Designing a nanobody against CpcD

The target is CpcD from Cyanobacteriota: MVQSPEGENRSSRFRLPAYQPDRLCHILLGDYSGVVRAINRMEVLGYCDRTAWIDPVATGRNGEYISVMSRRLGKPTS

The starting nanobody, numbered sequentially like the target, is: ELQLVESGGGLVQAGGSLTVSCAASGRNFSDYSVGWSRQAPGKERELVAVIFPEEFIFYADTVKGRFTISRDNAKNTLYLQMNSLKPEDTAMYYCAAYGRYGSRTAYWGQGTQVTVSG

A model of the two together, with the target as the first chain:
Amino acid sequence: MVQSPEGENRSSRFRLPAYQPDRLCHILLGDYSGVVRAINRMEVLGYCDRTAWIDPVATGRNGEYISVMSRRLGKPTS
Amino acid sequence: ELQLVESGGGLVQAGGSLTVSCAASGRNFSDYSVGWSRQAPGKERELVAVIFPEEFIFYADTVKGRFTISRDNAKNTLYLQMNSLKPEDTAMYYCAAYGRYGSRTAYWGQGTQVTVSG
Repeated sequence: MVQSPEGENRSSRFRLPAYQPDRLCHILLGDYSGVVRAINRMEVLGYCDRTAWIDPVATGRNGEYISVMSRRLGKPTS
Repeated sequence: ELQLVESGGGLVQAGGSLTVSCAASGRNFSDYSVGWSRQAPGKERELVAVIFPEEFIFYADTVKGRFTISRDNAKNTLYLQMNSLKPEDTAMYYCAAYGRYGSRTAYWGQGTQVTVSG
């Protein structure tokens, strides 16, 4: 029989942004050193500046940090 | 520079609701990631919720489904609606604005106390 959507918690830890087809949202989630290394490596590889990211924010789970970056990727540079 | 002032804290019964507010003064409020953290006595400060610039929102596991963060950029104000409050939500609640990587320009308010009895 069909299982109804019942009294389970229906909220989410995340709310995603409205879809924008010419933007790519990036999330880094992990320990502080891992987040920092990833940000620095993307700059070294020429993907984006480090300052495109938000300073990592502690999530409250032991040692975990989050950072977010969004960039426009849908159009060639003139 | 951004200055942050929290308000709206108080004493509430378990199961009740409360909204705290954070007024920001300064330029470019809409460019910051903004959020709420809390600190109970004897505990480390912990993230409650944050709104990143693209309106991506992240909630701590302990508050998901009960708390709602929102911002009004026209009024330079951040809100936290807290429902179904529990005694373990008792803490000083701090407003924060987070800068870009490497800027080290996180701004914090003085906090507003929320106490949940019962």

Nothing here has been measured, and all structures and effects on binding are model predictions.

Round 1 introduces Glu54Val+Tyr101Ile into the binder, and the predicted effect is negative. Glu54 in CDR2 forms a salt bridge with target Arg23, which valine only grazes. In CDR3, Ile101 keeps the backbone hydrogen bond to target Trp53 but lacks the tyrosine's reach to target Val36 and Ile39. Either loss could matter, and the starting design remains the reference, the best design so far.

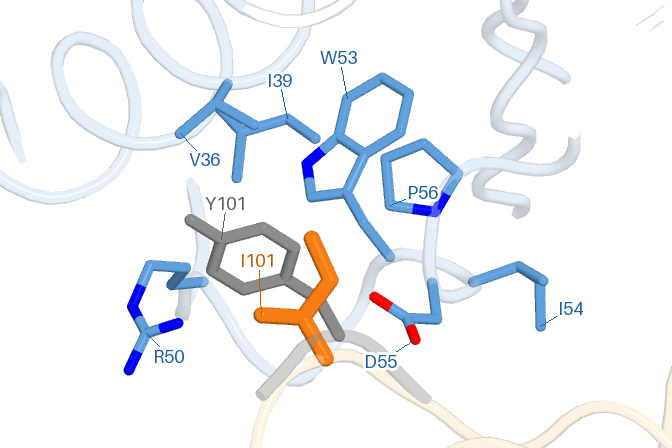
Tyr101Ile is shown with target Val36, Ile39 and Trp53, the old side chain in gray, the new in orange and the target in blue. Throughout, dashed lines are the polar contacts of just the one model drawn; the description keeps to bonds found in a majority of the models.

With Phe52Met+Gly99Ala in round 2, the nanobody is predicted to bind more weakly. Methionine in CDR2 meets the same target residues as the ring it replaces: Ile54, Ile66 and Val68. In CDR3, Ala99 loses the backbone hydrogen bond to target Asp55, perhaps because that bond needs a conformation that comes more easily to glycine.

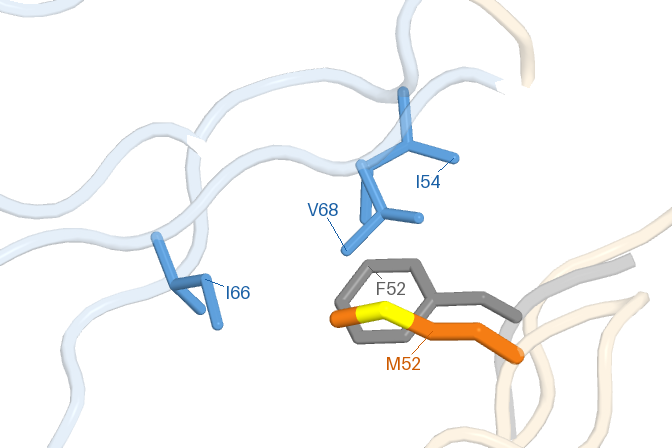
Phe52Met is shown with target Ile54, Ile66 and Val68.

Round 3 tries Glu55Gly+Arg100Ser+Tyr101Ile, with a negative predicted effect. Binder position 55 hardly engages the target in either form, and Ser100 still rests against target Thr51. Ile101 gives up target Val36, while binder Phe52, Pro53 and Gly102 lose contacts with target Ile66, Ile54 and Asp55, respectively. The reference is unchanged.

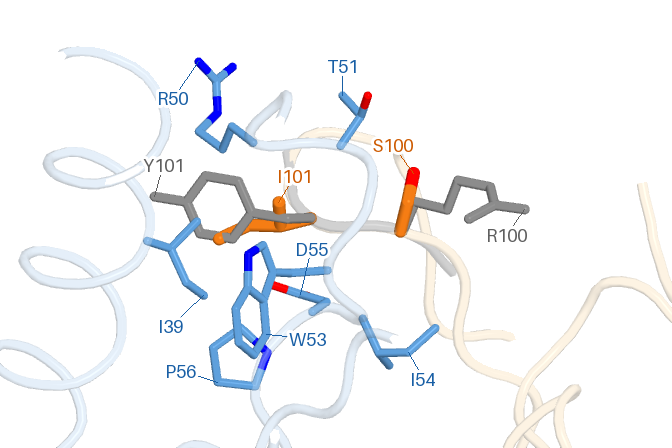
Tyr101Ile and Arg100Ser are shown with target Ile39, Arg50, Thr51 and Trp53.

Round 4 tries Ser33Ala+Glu55Gly+Tyr101Ile, and the predicted effect is positive. Ala33 in CDR1 lies against target Ile54, as serine does, but shedding the hydroxyl plausibly suits that nonpolar neighbor. Gly55 stays peripheral, and Ile101 contacts target Ile39, Arg50, Trp53, Asp55 and Pro56. The gain comes although binder Gly102 loses its hydrogen bond to target Asp55. All three mutations enter the reference.

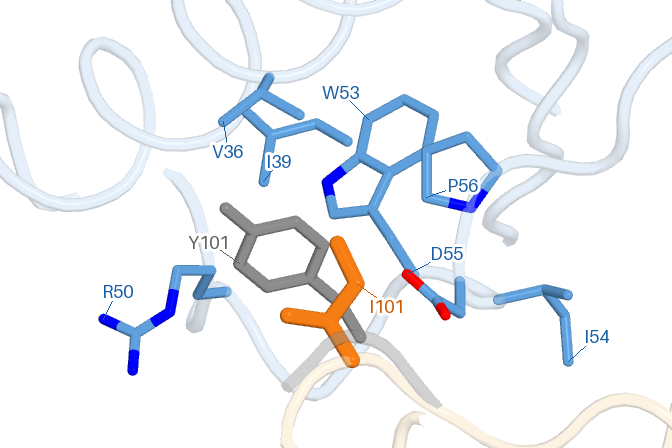
Tyr101Ile is shown with target Val36, Ile39, Arg50, Trp53 and Pro56.

The round 5 variant, Phe56Tyr+Ile57Trp+Ile101Val, is predicted to bind much more weakly. Phe56 in CDR2 occupies a hydrophobic patch, and tyrosine there loses target Leu16, Ile27 and Ile66, possibly because its hydroxyl is costly to bury. Trp57 keeps the backbone bond to target Arg15 and spreads onto target Leu16 and Pro17. The shorter Val101 loses target Ile39, Asp55 and Pro56. Any of these could contribute.

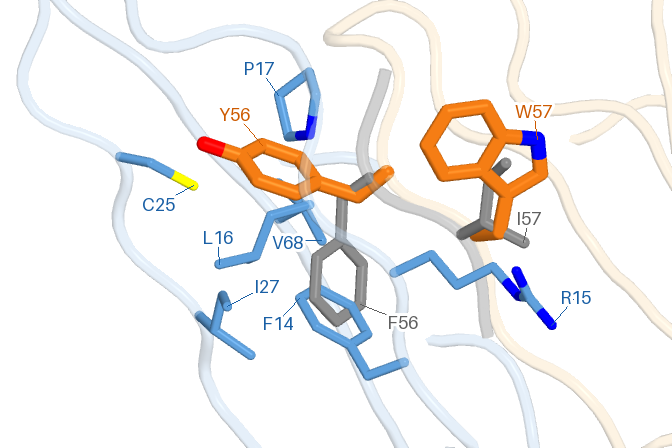
Phe56Tyr and Ile57Trp are shown with target Phe14, Arg15, Leu16, Pro17 and Ile27.

For Phe52Leu+Phe58His+Arg100Ser in round 6, the predicted effect is strongly negative. The variant cannot be placed reliably on the target, so only the old contacts offer clues. Binder Phe52 covers target Ile54 and Val68, and Phe58 covers target Arg13, Phe14, Thr59 and Ile66. Replacing both CDR2 phenylalanines may remove too much hydrophobic surface.

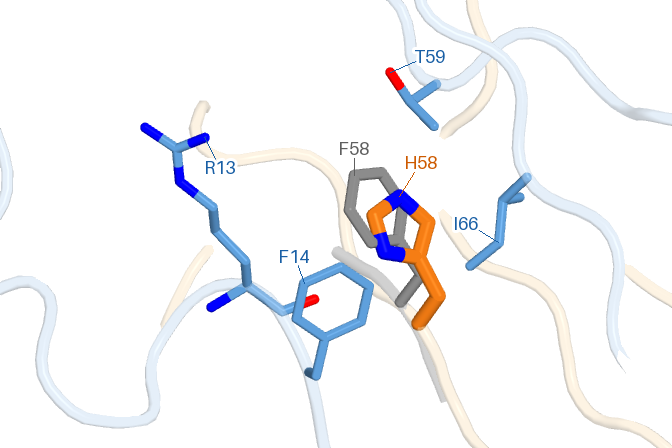
Phe58His is shown with target Arg13, Phe14, Thr59 and Ile66.

Round 7 makes the single mutation Ile101Pro, and the design is predicted to bind more weakly. Proline preserves much of the packing, but the backbone hydrogen bond to target Trp53 disappears. Proline has no amide hydrogen to donate, which is the likely explanation.

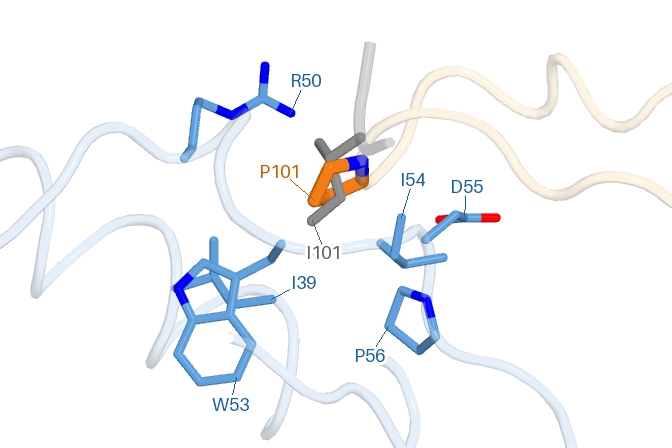
Ile101Pro is shown with target Ile39, Arg50, Trp53 and Pro56.

In round 8, Arg100Ser alone has an essentially neutral predicted effect. Serine keeps the contact with target Thr51 and drops a hydrogen bond to the backbone of target Ala52, which therefore seems dispensable. The reference retains arginine. This variant differs from that of round 3 only by Ser33Ala, so the comparison points to Ala33 as a source of the gain in round 4.

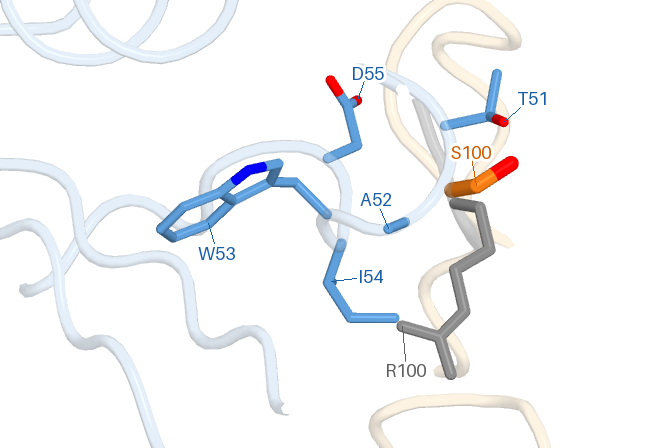
Arg100Ser is shown with target Thr51 and Ala52.

Round 9 combines Phe58Ile+Arg100Glu, and the predicted effect is strongly negative. No dependable model of the complex emerges. Isoleucine may fail to replace the ring's broad contact with target Phe14 and Ile66, but the simultaneous charge reversal beside target Thr51 prevents a firm assignment.

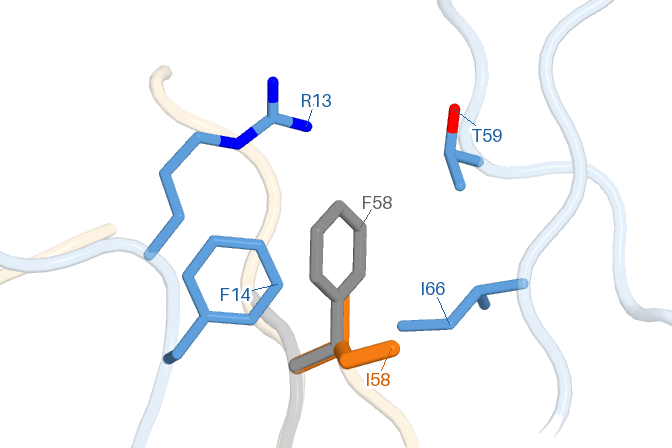
Phe58Ile is laid onto the reference pose beside target Arg13, Phe14, Thr59 and Ile66.

With Phe56Leu+Ile57Val in round 10, the nanobody is predicted to bind more tightly. Leu56 holds target Phe14, Leu16, Pro17 and Ile27, though in this model it falls short of target Ile66 and Val68. Val57 preserves the backbone bond to target Arg15. No new contact explains the gain, although the smaller side chains may fit more comfortably. Both are carried forward.

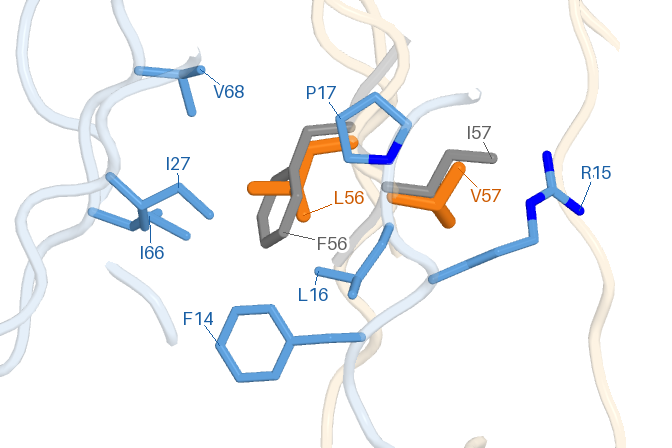
Phe56Leu and Ile57Val are shown with target Phe14, Arg15, Leu16, Pro17 and Ile27.

Round 11 tests Glu54Val alone, and the predicted effect is positive. In the current reference, Glu54 lies against target Val68, Met69 and Ser70 without its original salt bridge. Valine contacts just Ser70 of these, so the benefit may come from removing an unpaired charge. Framework Ile69 of the binder also gains a backbone hydrogen bond to target Arg15. Val54 joins the reference, showing that a mutation rejected in one combination, as in round 1, can help in another setting.

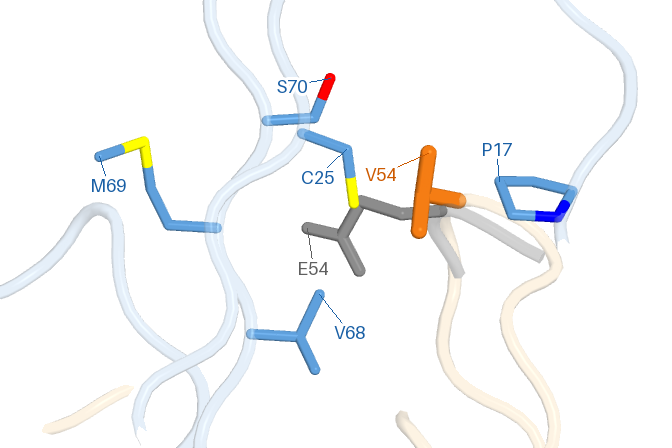
Glu54Val is shown with target Val68, Met69 and Ser70.

The Phe52Ile variant of round 12 is predicted to bind far more weakly. Isoleucine keeps target Ile54 and Val68 but misses target Ile66. Its neighbors also loosen, with Pro53 losing target Ile54 and Leu56 losing target Phe14 and Val68. The ring thus appears to support the packing of the surrounding loop.

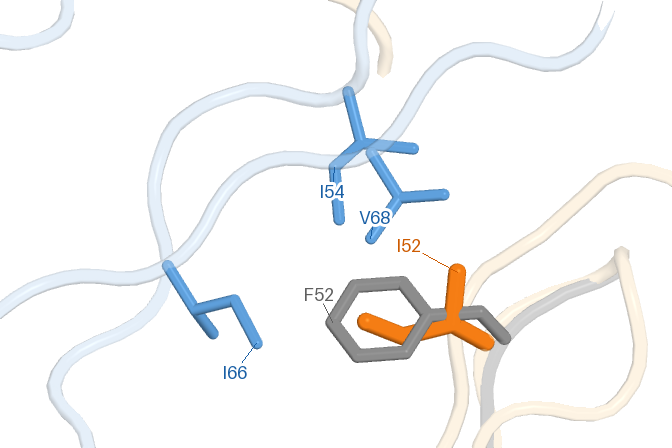
Phe52Ile is shown with target Ile54, Ile66 and Val68.

Round 13 introduces Leu56His, whose predicted effect is strongly negative. Histidine picks up target Cys25 but loses target Leu16 and Ile27, as tyrosine does in round 5. With the position now isolated, the natural inference is that this patch tolerates polar groups poorly.

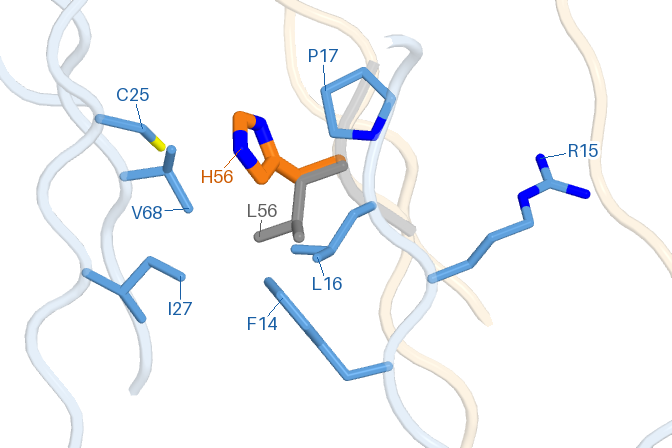
Leu56His is shown with target Phe14, Leu16, Cys25 and Ile27.

In round 14, Leu56Phe+Val57Ile+Tyr98Arg gives a design predicted to bind more weakly. The first two mutations undo round 10, and binder Phe52 loses target Ile66 as Phe56 regains it. In CDR3, Arg98 adds a salt bridge to target Asp55 and a hydrogen bond to the backbone of target Pro56. These extra polar contacts are not enough to make the combination favorable.

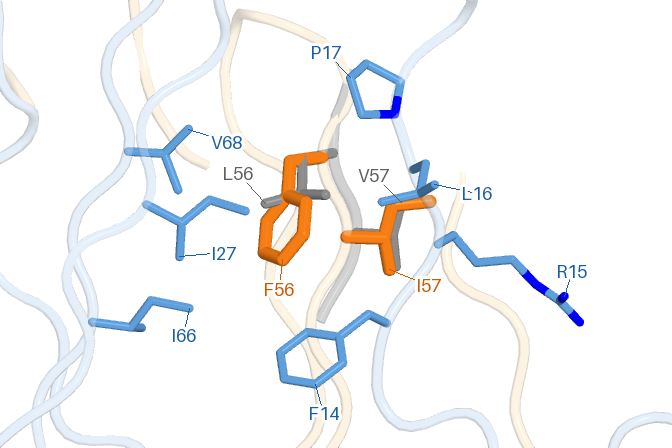
Leu56Phe and Val57Ile are shown with target Phe14, Arg15, Ile27 and Ile66.

Round 15 applies Phe52Leu+Tyr98Leu+Arg100His, with a strongly negative predicted effect. Leu52 retains target Val68 but loses target Ile54 and Ile66. Leu98 shifts from target Val57 to Asp55, and His100 lacks arginine's hydrogen bonds to the backbone of target Thr51 and Ala52. Round 12 makes the missing Phe52 ring a likely contributor, though it is not isolated here.

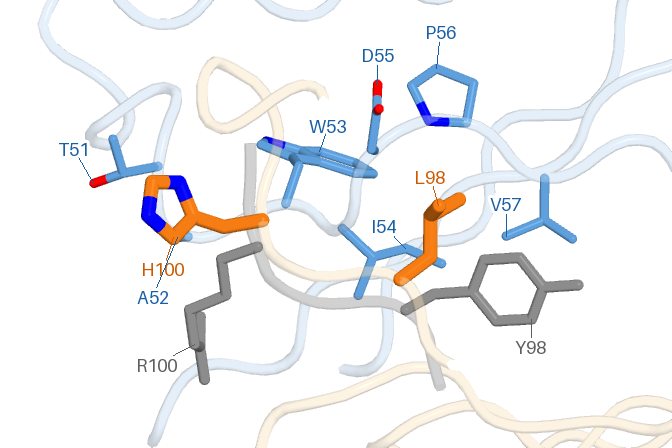
Arg100His and Tyr98Leu are shown with target Thr51, Ala52, Asp55 and Val57.

The round 16 variant, Pro53Gly+Leu56Asn+Tyr98Phe, is predicted to bind much more weakly. Its position on the target is too uncertain for contacts to be read. Asparagine would bring a polar amide to the patch around target Leu16 and Ile27, while glycine would remove proline's contact with target Ile54 and could slacken CDR2.

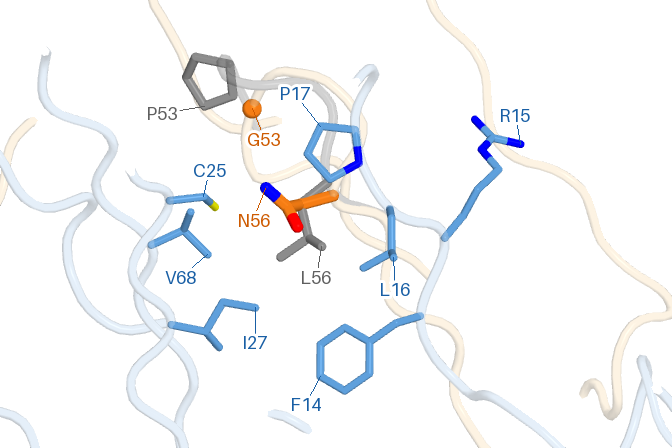
Leu56Asn and Pro53Gly are laid onto the reference pose beside target Phe14, Leu16, Ile27 and Val68.

Round 17 makes Gly55Val, and the predicted effect is negative. Both residues merely brush the target near Arg15 and Pro17, but with valine present, binder Leu56 loses target Leu16 and Val68. A branched residue may restrict the turn that positions the leucine, and the reference keeps glycine.

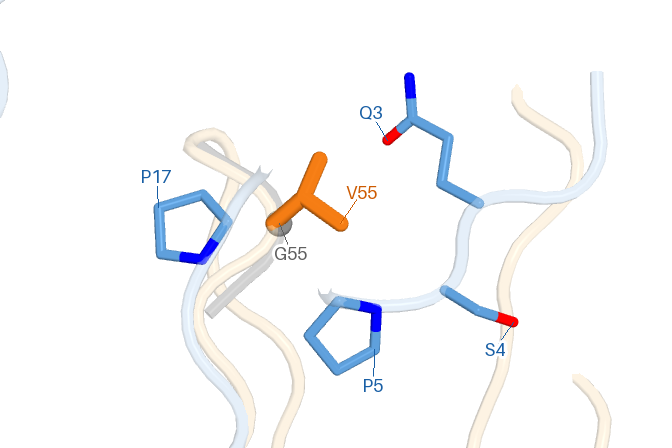
Gly55Val is shown with target Gln3, Ser4, Pro5 and Pro17.

The best design overall is the reference from round 11, carrying Ser33Ala+Glu54Val+Glu55Gly+Phe56Leu+Ile57Val+Tyr101Ile. It is predicted to bind far more tightly than the starting nanobody, and its interface is modelled with confidence.

Its sequence is: ELQLVESGGGLVQAGGSLTVSCAASGRNFSDYAVGWSRQAPGKERELVAVIFPVGLVFYADTVKGRFTISRDNAKNTLYLQMNSLKPEDTAMYYCAAYGRIGSRTAYWGQGTQVTVSG

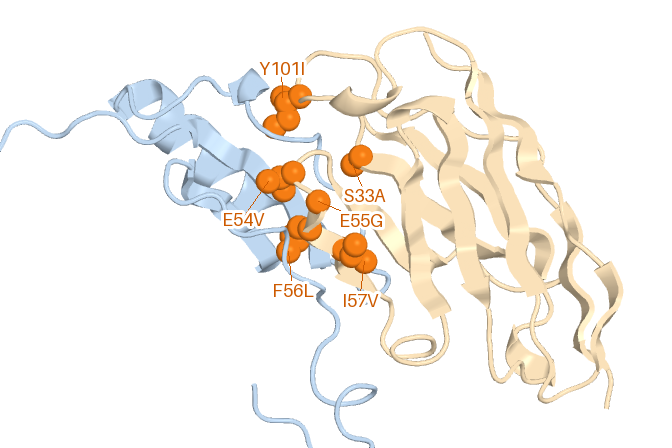
The final complex is shown with the target in pale blue, the binder in pale orange and the side chains that differ from the start as orange spheres.

Against CpcD, the predictions favor a hydrophobic CDR2 covering target Phe14, Leu16, Ile27, Ile54, Ile66 and Val68. On the binder, this means phenylalanine at 52, leucine at 56 together with valine at 57, and probably phenylalanine at 58, which is changed only in combinations. Around that core, they favor alanine at 33, valine at 54 and glycine at 55.

The favored design also keeps backbone hydrogen bonds from binder positions 57, 59, 99 and 101 to target Arg15, Arg13, Asp55 and Trp53, respectively, and a salt bridge from binder Asp61 to target Arg13. Isoleucine is accommodated at binder position 101, and position 100 accepts serine about as well as arginine. The changes the predictions discourage are polar groups at binder position 56, loss of the ring at 52, a branched side chain at 55 and proline at 101.